Reading the interface of a minibinder against a DUF5615 protein

The starting design is a 63-residue minibinder that lays its second helix across helices and strands of its target, a DUF5615 domain-containing protein from the Microgenomates group. Every structure and binding outcome here is computed, with no measurement behind it.

Target: MSKKLKFIADESLEYSIVLWLRKLNYDVIAIAEDFPSLEDERVLEKATQETRIIITNDKDFGDLIFLKQLPHKGVVLLRFRTEVVKTKIKFLKSFLKNYSNKIINKFTVIDESKIRIRKSEDS

Starting design: QMPYMSAKELKELQAELERRRRELKAMLDGNPNDKEFRDQYVEVNIDLIVVEDLLEKKKEAAQ

Predicted complex (target, then binder):
Amino acid sequence: MSKKLKFIADESLEYSIVLWLRKLNYDVIAIAEDFPSLEDERVLEKATQETRIIITNDKDFGDLIFLKQLPHKGVVLLRFRTEVVKTKIKFLKSFLKNYSNKIINKFTVIDESKIRIRKSEDS
Amino acid sequence: QMPYMSAKELKELQAELERRRRELKAMLDGNPNDKEFRDQYVEVNIDLIVVEDLLEKKKEAAQ
């Protein structure tokens, strides 16, 4: 029985990332597919009700979490300086391999800096 | 720049970001719909998450 995480991807997330996650057997709802134009607060409500982690490029989910302090089951914000999807997938792949157990119920930020720190092996 | 900071430098940055977060929260209490203050408040919280993660990794490496 798979114990893989369940995600909901808001409309900001590149569809090729949704497809890549599904190839890895993650259960991903894509808002662009089933609920186009659904507002961020309603996306958060749906994610919470279904015990899904939101994955997004949109920092405005931070408004809902930090300012409005709404409940959530996890949010993963991709904060990359690049728009190159293959680069985002590279970092996301590494992150999920090493930290997938640490994103449940947390607001998590994935960017280039976290990967560089993890690779630091200098004294 | 942030990935190569010492634990001491990261703790100093954390304290500065926490101070800034308190200031922005106070500004938002007086003007809660100000888009600029809301954006800055969100960004400072995101930066704090990154700093705290880096500090945790350094603490784990020291153990």
């Amino acid at each position: 029985m798979s114990k893989k995480l369940k995600f909901i991807a808001d409309e900001s997330l590149e569809y090729s990332i949704v497809l890549w996650l599904r190839k890895l057997n993650y259960d991903v709802i894509a808002i662009a597919e089933d609920f186009p134009s659904l507002e961020d607060e309603r996306v958060l409500e749906k994610a919470t009700q279904e015990t899904r982690i939101i994955i997004t490029n949109d920092k405005d989910f931070g408004d809902l979490i930090f300012l409005k302090q709404l409940p959530h089951k996890g949010v993963v914000l991709l904060r990359f300086r690049t728009e190159v999807v293959k680069t985002k997938i590279k970092f996301l792949k590494s992150f999920l391999k090493n930290y997938s157990n640490k994103i449940i119920n947390k607001f998590t930020v994935i960017d280039e800096s976290k990967i560089r720190i993890r690779k630091s092996e200098d004294s | 720049q942030m990935p190569y900071m010492s634990a001491k430098e990261l703790k100093e940055l954390q304290a500065e970001l926490e101070r800034r977060r308190r200031e922005l929260k106070a500004m938002l209490d007086g003007n809660p719909n100000d888009k600029e203050f809301r954006d800055q408040y969100v960004e400072v919280n995101i930066d704090l998450i990154v700093v705290e993660d880096l500090l945790e990794k350094k603490k784990e490496a020291a153990q």

Binder Tyr41, Val42, Ile46, Ile49 and Val50 cover a largely hydrophobic patch that includes target Phe66, Leu67, Leu77, Phe107 and Val109. Around it, salt bridges join binder Arg38 to target Asp63, Glu43 to target Lys59 and Arg79, and Asp53 to target Lys114.

Each mutant makes swaps in the parent sequence, the best binder so far. The swaps are dropped unless predicted binding improves.

1. Does Val50Asp + Asp53Thr weaken the predicted interaction? Yes, greatly. Val50 rested on target Val109, whereas Asp50 pairs with target Arg116 in a shifted pose. Thr53 trades the salt bridge to target Lys114 for a hydrogen bond to the backbone of target Ile117. The new polar contacts apparently cannot replace the old ones.

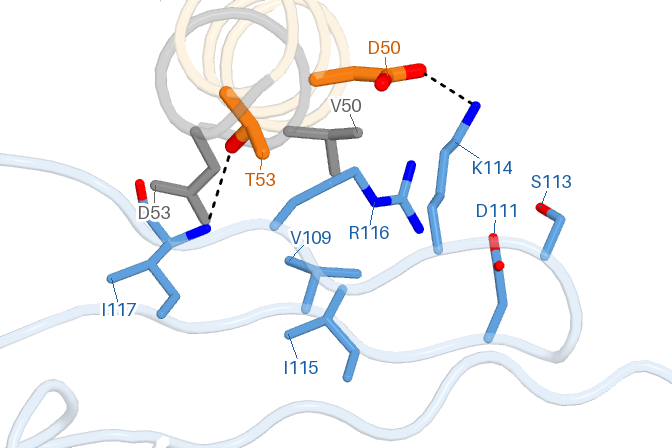
Val50Asp + Asp53Thr near target Val109, Lys114 and Arg116, with old side chains gray, new ones orange and target residues blue. Dashes in these pictures mark polar contacts in a single prediction; the discussion ignores those that don't recur across predictions.

2. Is Ile46Leu + Ile49Phe predicted to strengthen or weaken binding? To weaken it sharply. The isoleucines covered target Phe66, Leu77, Phe107 and Val109, and the mutant cannot be placed reliably. Both replacements are hydrophobic, which suggests that shape matters here too.

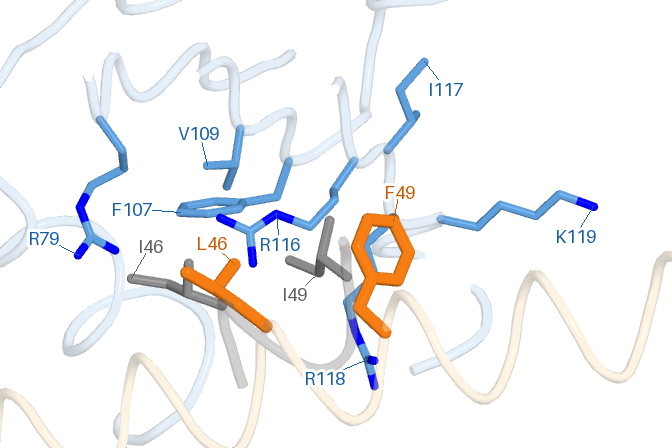
Ile46Leu + Ile49Phe near target Arg79, Phe107 and Val109.

3. Keep, cut or indifferent on Val42Leu + Leu54Ile + Glu60Ser? Cut; predicted binding is far worse. Val42 lay against target Gly62 and Asp63. The longer Leu42 reaches target Lys59 and Phe66, the binder moves, and its Arg38 loses its salt bridge. Ile54 leaves target Ile117 and Ser60 releases target Lys102, so the blame may be shared.

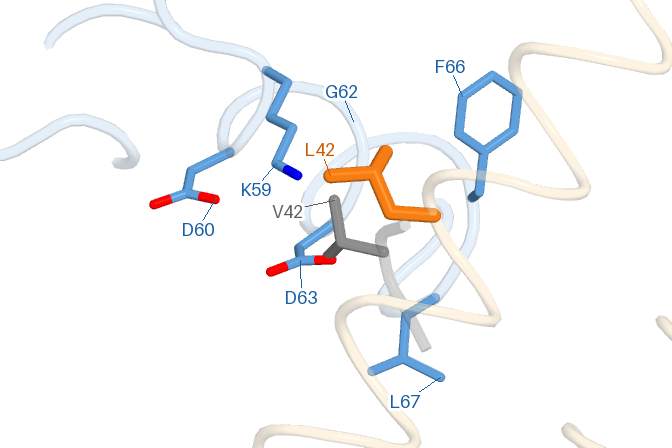
Val42Leu near target Lys59, Gly62, Asp63 and Phe66.

4. Does Leu28Tyr + Val50Leu weaken the modelled interaction? Yes, by a lot. Tyr28 leans more fully on target Leu67 and Leu50 still meets target Val109, but binder Ile46 and Asp47 lose target Arg79. These modest changes do not readily explain so large a drop.

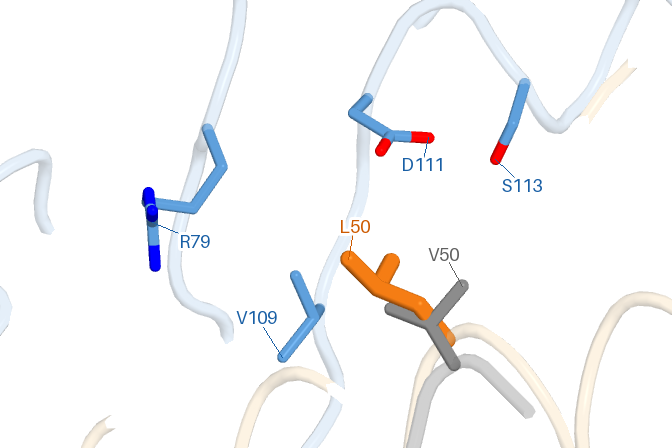
Val50Leu near target Arg79 and Val109.

5. Is Leu54Glu + Lys57Glu predicted to strengthen or weaken binding? To weaken it. Both old side chains lay on target Ile117, and Lys57 hydrogen-bonded to target Tyr99. Glu54 now meets target Ile115, while Glu57 only grazes the tyrosine. Carboxylates are probably poorer partners for this nonpolar edge.

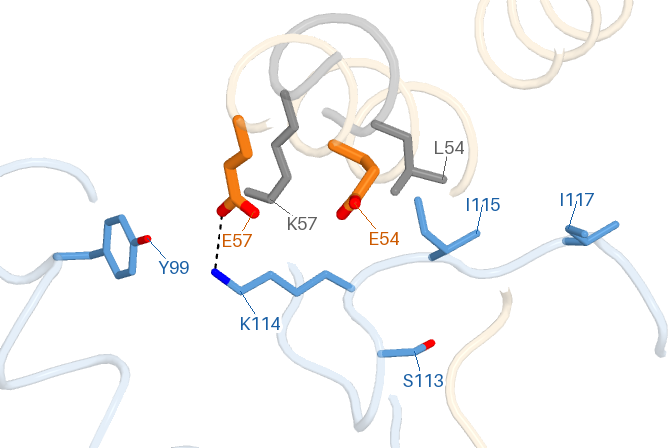
Leu54Glu + Lys57Glu near target Tyr99, Ile115 and Ile117.

6. What is the call on Arg38Asn + Val42His + Ile46Phe? Cut; predicted binding falls steeply, and no dependable pose emerges. The swaps remove the charge that paired with target Asp63 and put rings where smaller side chains met target Gly62 and Leu77. Crowding is one plausible cause.

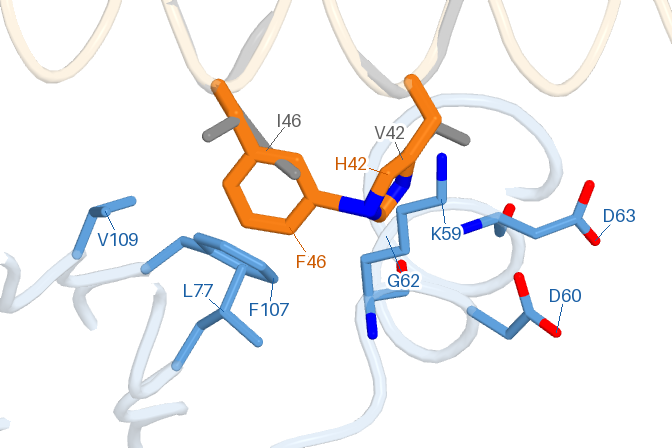
Val42His + Ile46Phe, overlaid on the parent's pose, near target Gly62, Asp63 and Leu77.

7. Does Arg38Lys + Glu43Trp + Glu60Gln weaken the predicted interaction? Yes, severely. Lys38 keeps target Leu67 but misses target Asp63, Trp43 lies against target Lys59 and Arg79 without balancing their charge, and Gln60 lets go of target Lys102. The shifted pose pairs binder Asp39 with target Lys59, seemingly too little compensation.

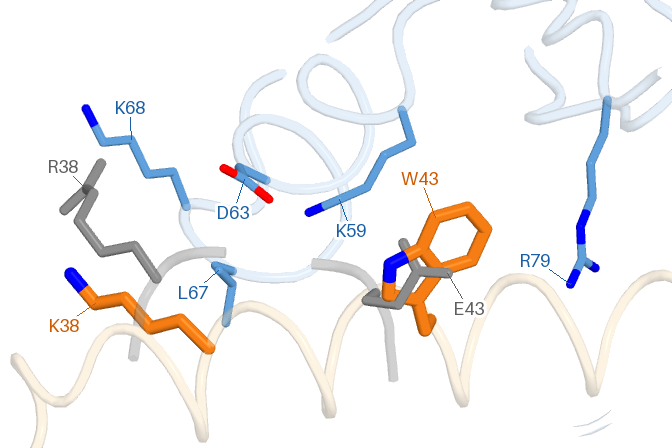
Arg38Lys + Glu43Trp near target Lys59, Asp63, Leu67 and Arg79.

8. Is Tyr4Asn + Arg38Lys + Leu54Lys expected to strengthen or weaken binding? To weaken it. Position 4 only skims the target either way. The binder shifts, and Lys54 exchanges packing on target Ile117 for a hydrogen bond to target Ser113. Lys38 again misses target Asp63, hinting that arginine's reach and forked tip matter.

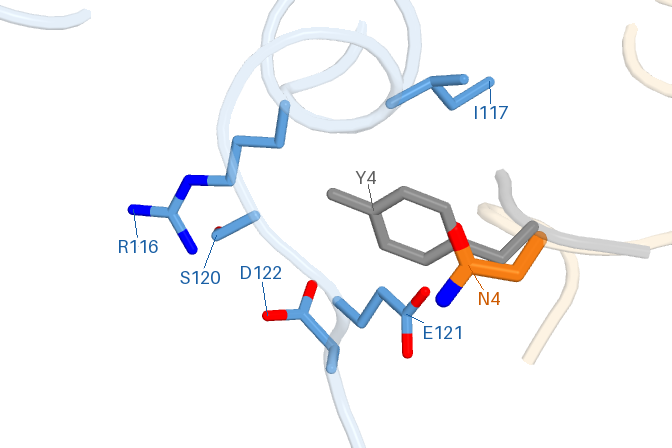
Tyr4Asn near target Arg116 and Ile117.

9. Keep, cut or indifferent on Glu18Lys + Asp47Gln? Keep; predicted binding improves, and this becomes the parent sequence. Position 18, in the first helix, has no lasting target contact before or after. Gln47 gives up a salt bridge to target Arg79, which binder Ile46 also stops touching. The contacts do not explain the gain.

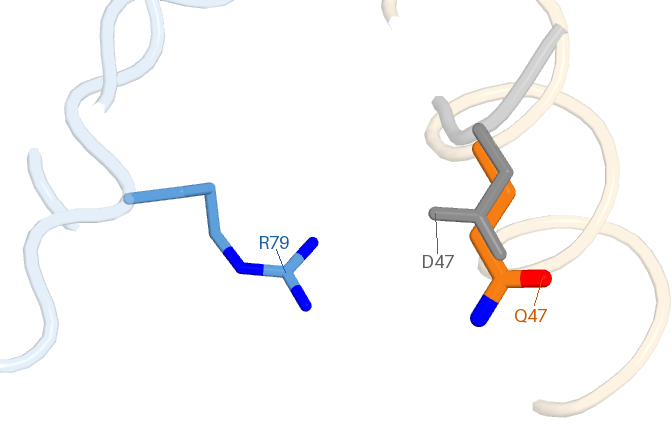
Asp47Gln near target Arg79.

10. Does Asp39Leu + Glu43Leu + Lys58Asn weaken the computed interaction? Yes, greatly. Leu39 removes a like charge near target Asp60, and Asn58 gains contact with target Ile117. However, Leu43 cannot form salt bridges with target Lys59 and Arg79, and binder Asp53 loses target Lys114 as the pose moves. The lost charge pairs probably dominate.

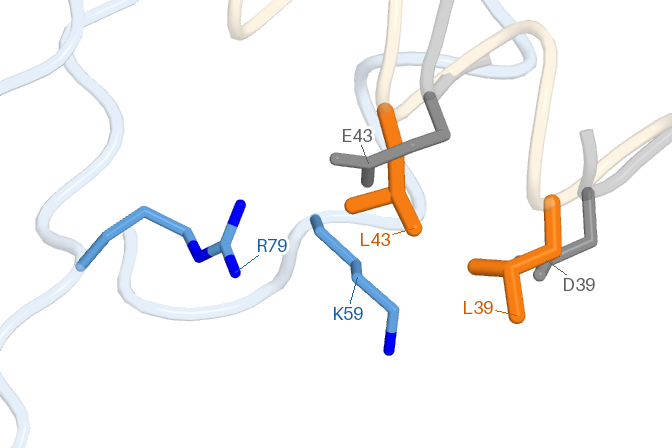
Asp39Leu + Glu43Leu near target Lys59 and Arg79.

11. Is Gln1Ser + Ile46Leu + Ile49Phe predicted to strengthen or weaken binding? To weaken it sharply, leaving the pose uncertain. Gln1 only brushed target Arg81, so suspicion falls on replacing the isoleucines over target Val109, as in mutant 2.

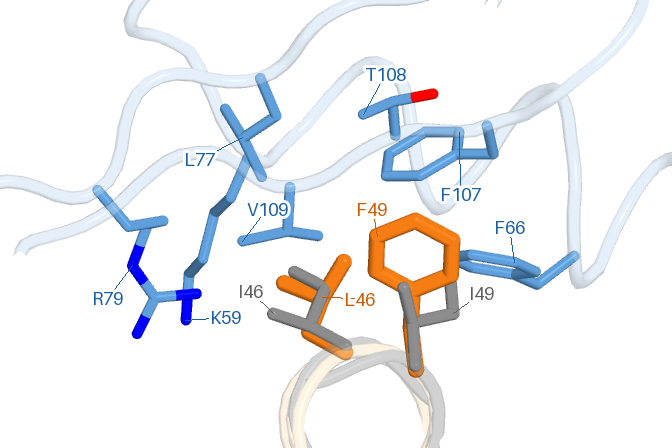
Ile46Leu + Ile49Phe, overlaid on the parent's pose, near target Phe66, Leu77, Phe107 and Val109.

12. What is the call on Leu28Ile + Asn45Ser + Glu52Ser? Keep; predicted binding improves, and all three join the parent sequence. Ile28 settles against target Leu67, which Leu28 hardly reached. Ser45 retains target Phe66, and position 52 stays out of steady contact. The added hydrophobic packing may help, though no swap is tested alone.

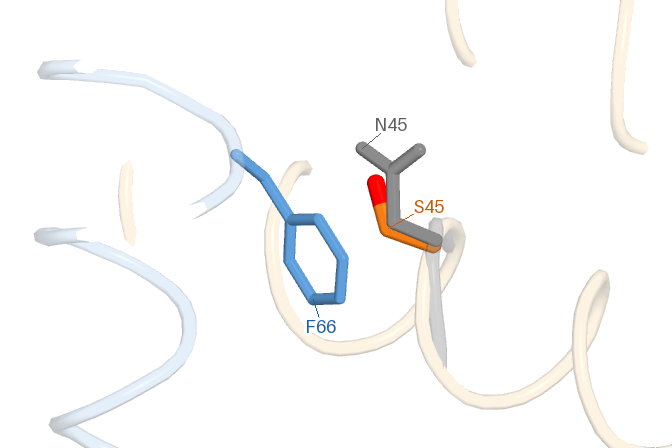
Asn45Ser near target Phe66.

13. Does Val50Asp + Glu56Asp weaken the predicted interaction? Yes, severely, and no convincing pose remains. Glu56 had no stable target partner, whereas Val50 sat on target Val109. Together with mutant 1, this suggests that a charge is costly against that nonpolar side chain.

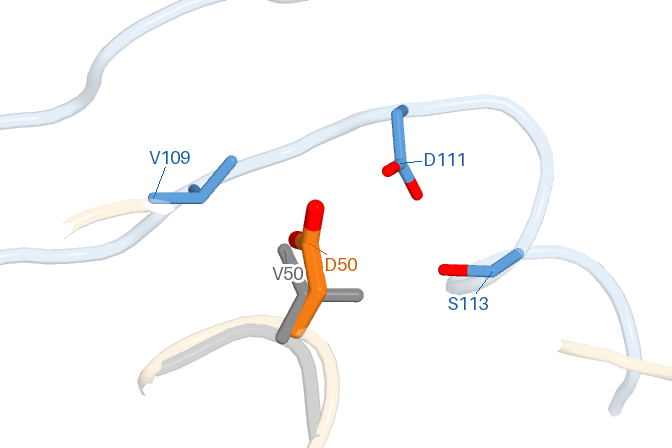
Val50Asp, overlaid on the parent's pose, near target Val109, Asp111 and Ser113.

14. Is Ile46Met + Ile49Val expected to strengthen or weaken binding? To weaken it greatly. Met46 leaves target Leu77 for target Phe66 and Phe107, while the shorter Val49 loses target Phe107 and Val109. Binder Arg38 loses its salt bridge too. Even conservative swaps appear to upset this fit.

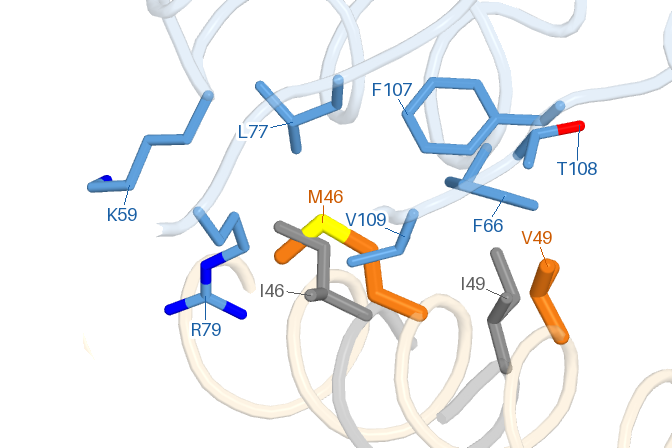
Ile46Met + Ile49Val near target Phe66, Leu77, Phe107 and Val109.

15. Keep, cut or indifferent on Ile46Leu + Ile49Phe + Lys57Glu? Cut; predicted binding worsens. This time Leu46 and Phe49 find the hydrophobic patch, but in a shifted pose that takes binder Val50 off target Val109. Glu57 trades target Ile117 for a salt bridge to target Lys114, which may soften the loss, although the parent also differs from those of mutants 2 and 11.

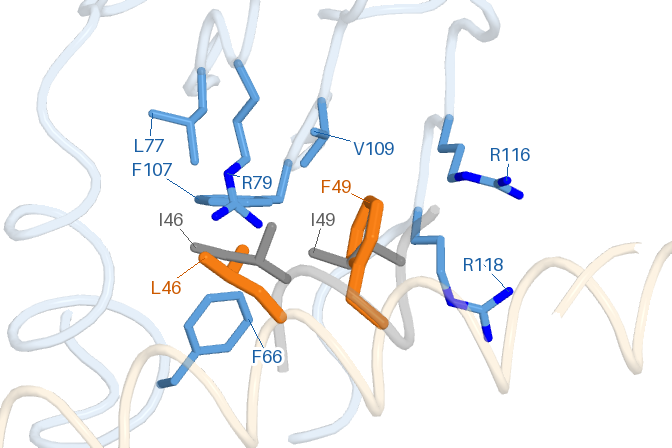
Ile46Leu + Ile49Phe near target Phe66, Phe107, Val109 and Arg116.

16. Does Pro3Glu + Ser45Arg weaken the modelled interaction? No, it is predicted to tighten, and both swaps enter the parent sequence. Pro3 touched target Ser113 and Arg116; Glu3 keeps the serine and forms a salt bridge with target Arg81. Arg45 stays on target Phe66, and its long cationic side chain may suit the ring. Either swap could supply the gain.

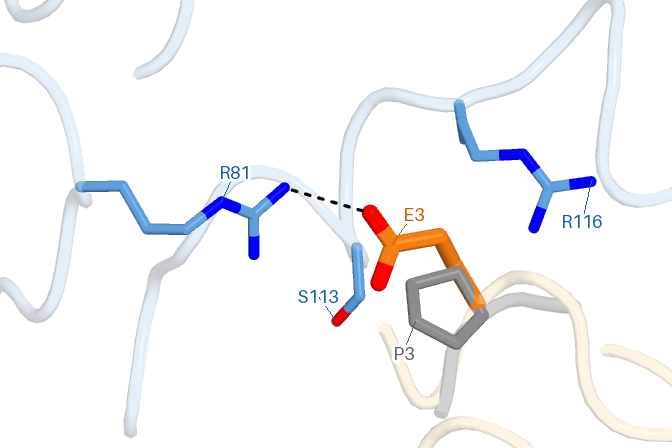
Pro3Glu near target Arg81, Ser113 and Arg116.

17. Is Val42Ser + Ile46Lys predicted to strengthen or weaken binding? To weaken it sharply, with no trustworthy placement. Serine offers less surface than valine did to target Gly62 and Asp63, and lysine brings a charge where isoleucine met target Leu77 and Val109. Both plausibly undermine the hydrophobic center.

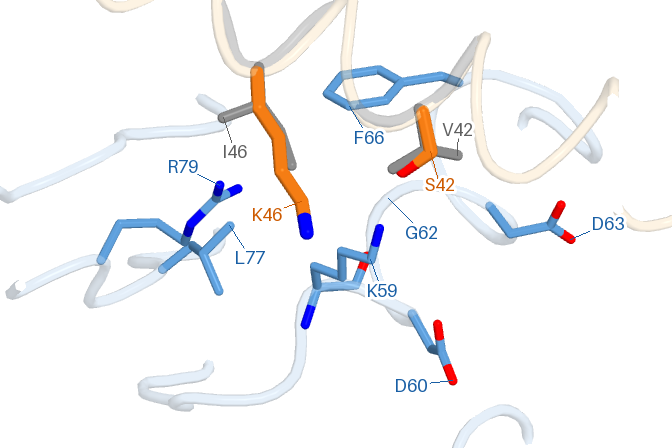
Val42Ser + Ile46Lys, overlaid on the parent's pose, near target Gly62, Asp63 and Leu77.

18. What is the call on Glu43Tyr + Arg45Glu + Ala61Ile? Cut; predicted binding is far worse. Tyr43 forfeits the salt bridges to target Lys59 and Arg79, Glu45 still meets target Phe66, and Ile61 finds no steady partner. As the binder moves, its Val50 and Asp53 lose target Val109 and Lys114. Removing Glu43 is a likely contributor, as in mutants 7 and 10.

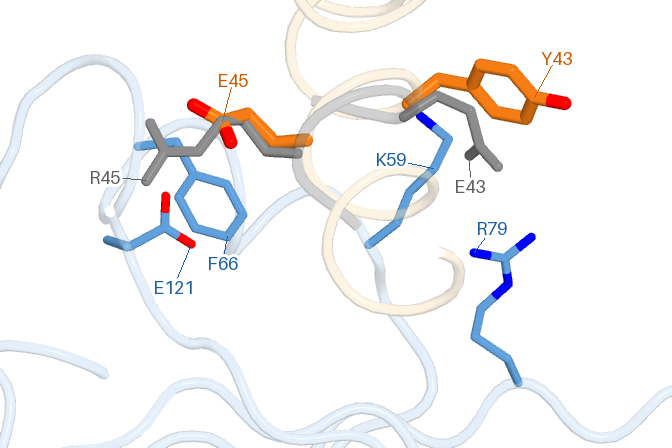
Glu43Tyr + Arg45Glu near target Lys59, Phe66 and Arg79.

The best design is mutant 16, which has a confidently modelled interface and is predicted to bind far better than the start. It carries Pro3Glu + Glu18Lys + Leu28Ile + Asn45Arg + Asp47Gln + Glu52Ser.

Final design: QMEYMSAKELKELQAELKRRRRELKAMIDGNPNDKEFRDQYVEVRIQLIVVSDLLEKKKEAAQ

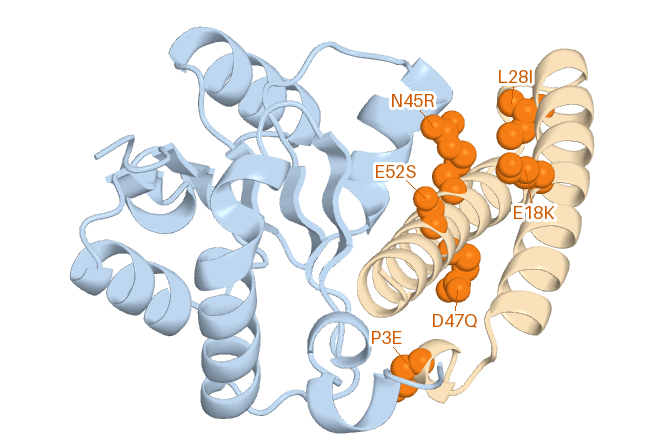
The final complex, with the target pale blue, the binder pale orange and side chains that differ from the start as orange spheres.

The predictions favor a binder with a closely fitted hydrophobic center: Ile46, Ile49 and Val50 over target Phe66, Leu77, Phe107 and Val109, and a compact Val42 against target Gly62. Binder Tyr41, never varied, covers target Phe66 and Leu67. Around that center they favor matched charges, with Arg38 facing target Asp63, Glu43 facing target Lys59 and Arg79, and Asp53 facing target Lys114.

The predicted gains come from grouped swaps outside the center, including an acid at position 3 for target Arg81, isoleucine at 28 for target Leu67 and arginine at 45 for target Phe66. The salt bridge from binder Asp47 appears dispensable. The predictions argue against charging, enlarging or reshaping binder positions 42, 46, 49 and 50, putting a charge at 54, or replacing Arg38 or Glu43.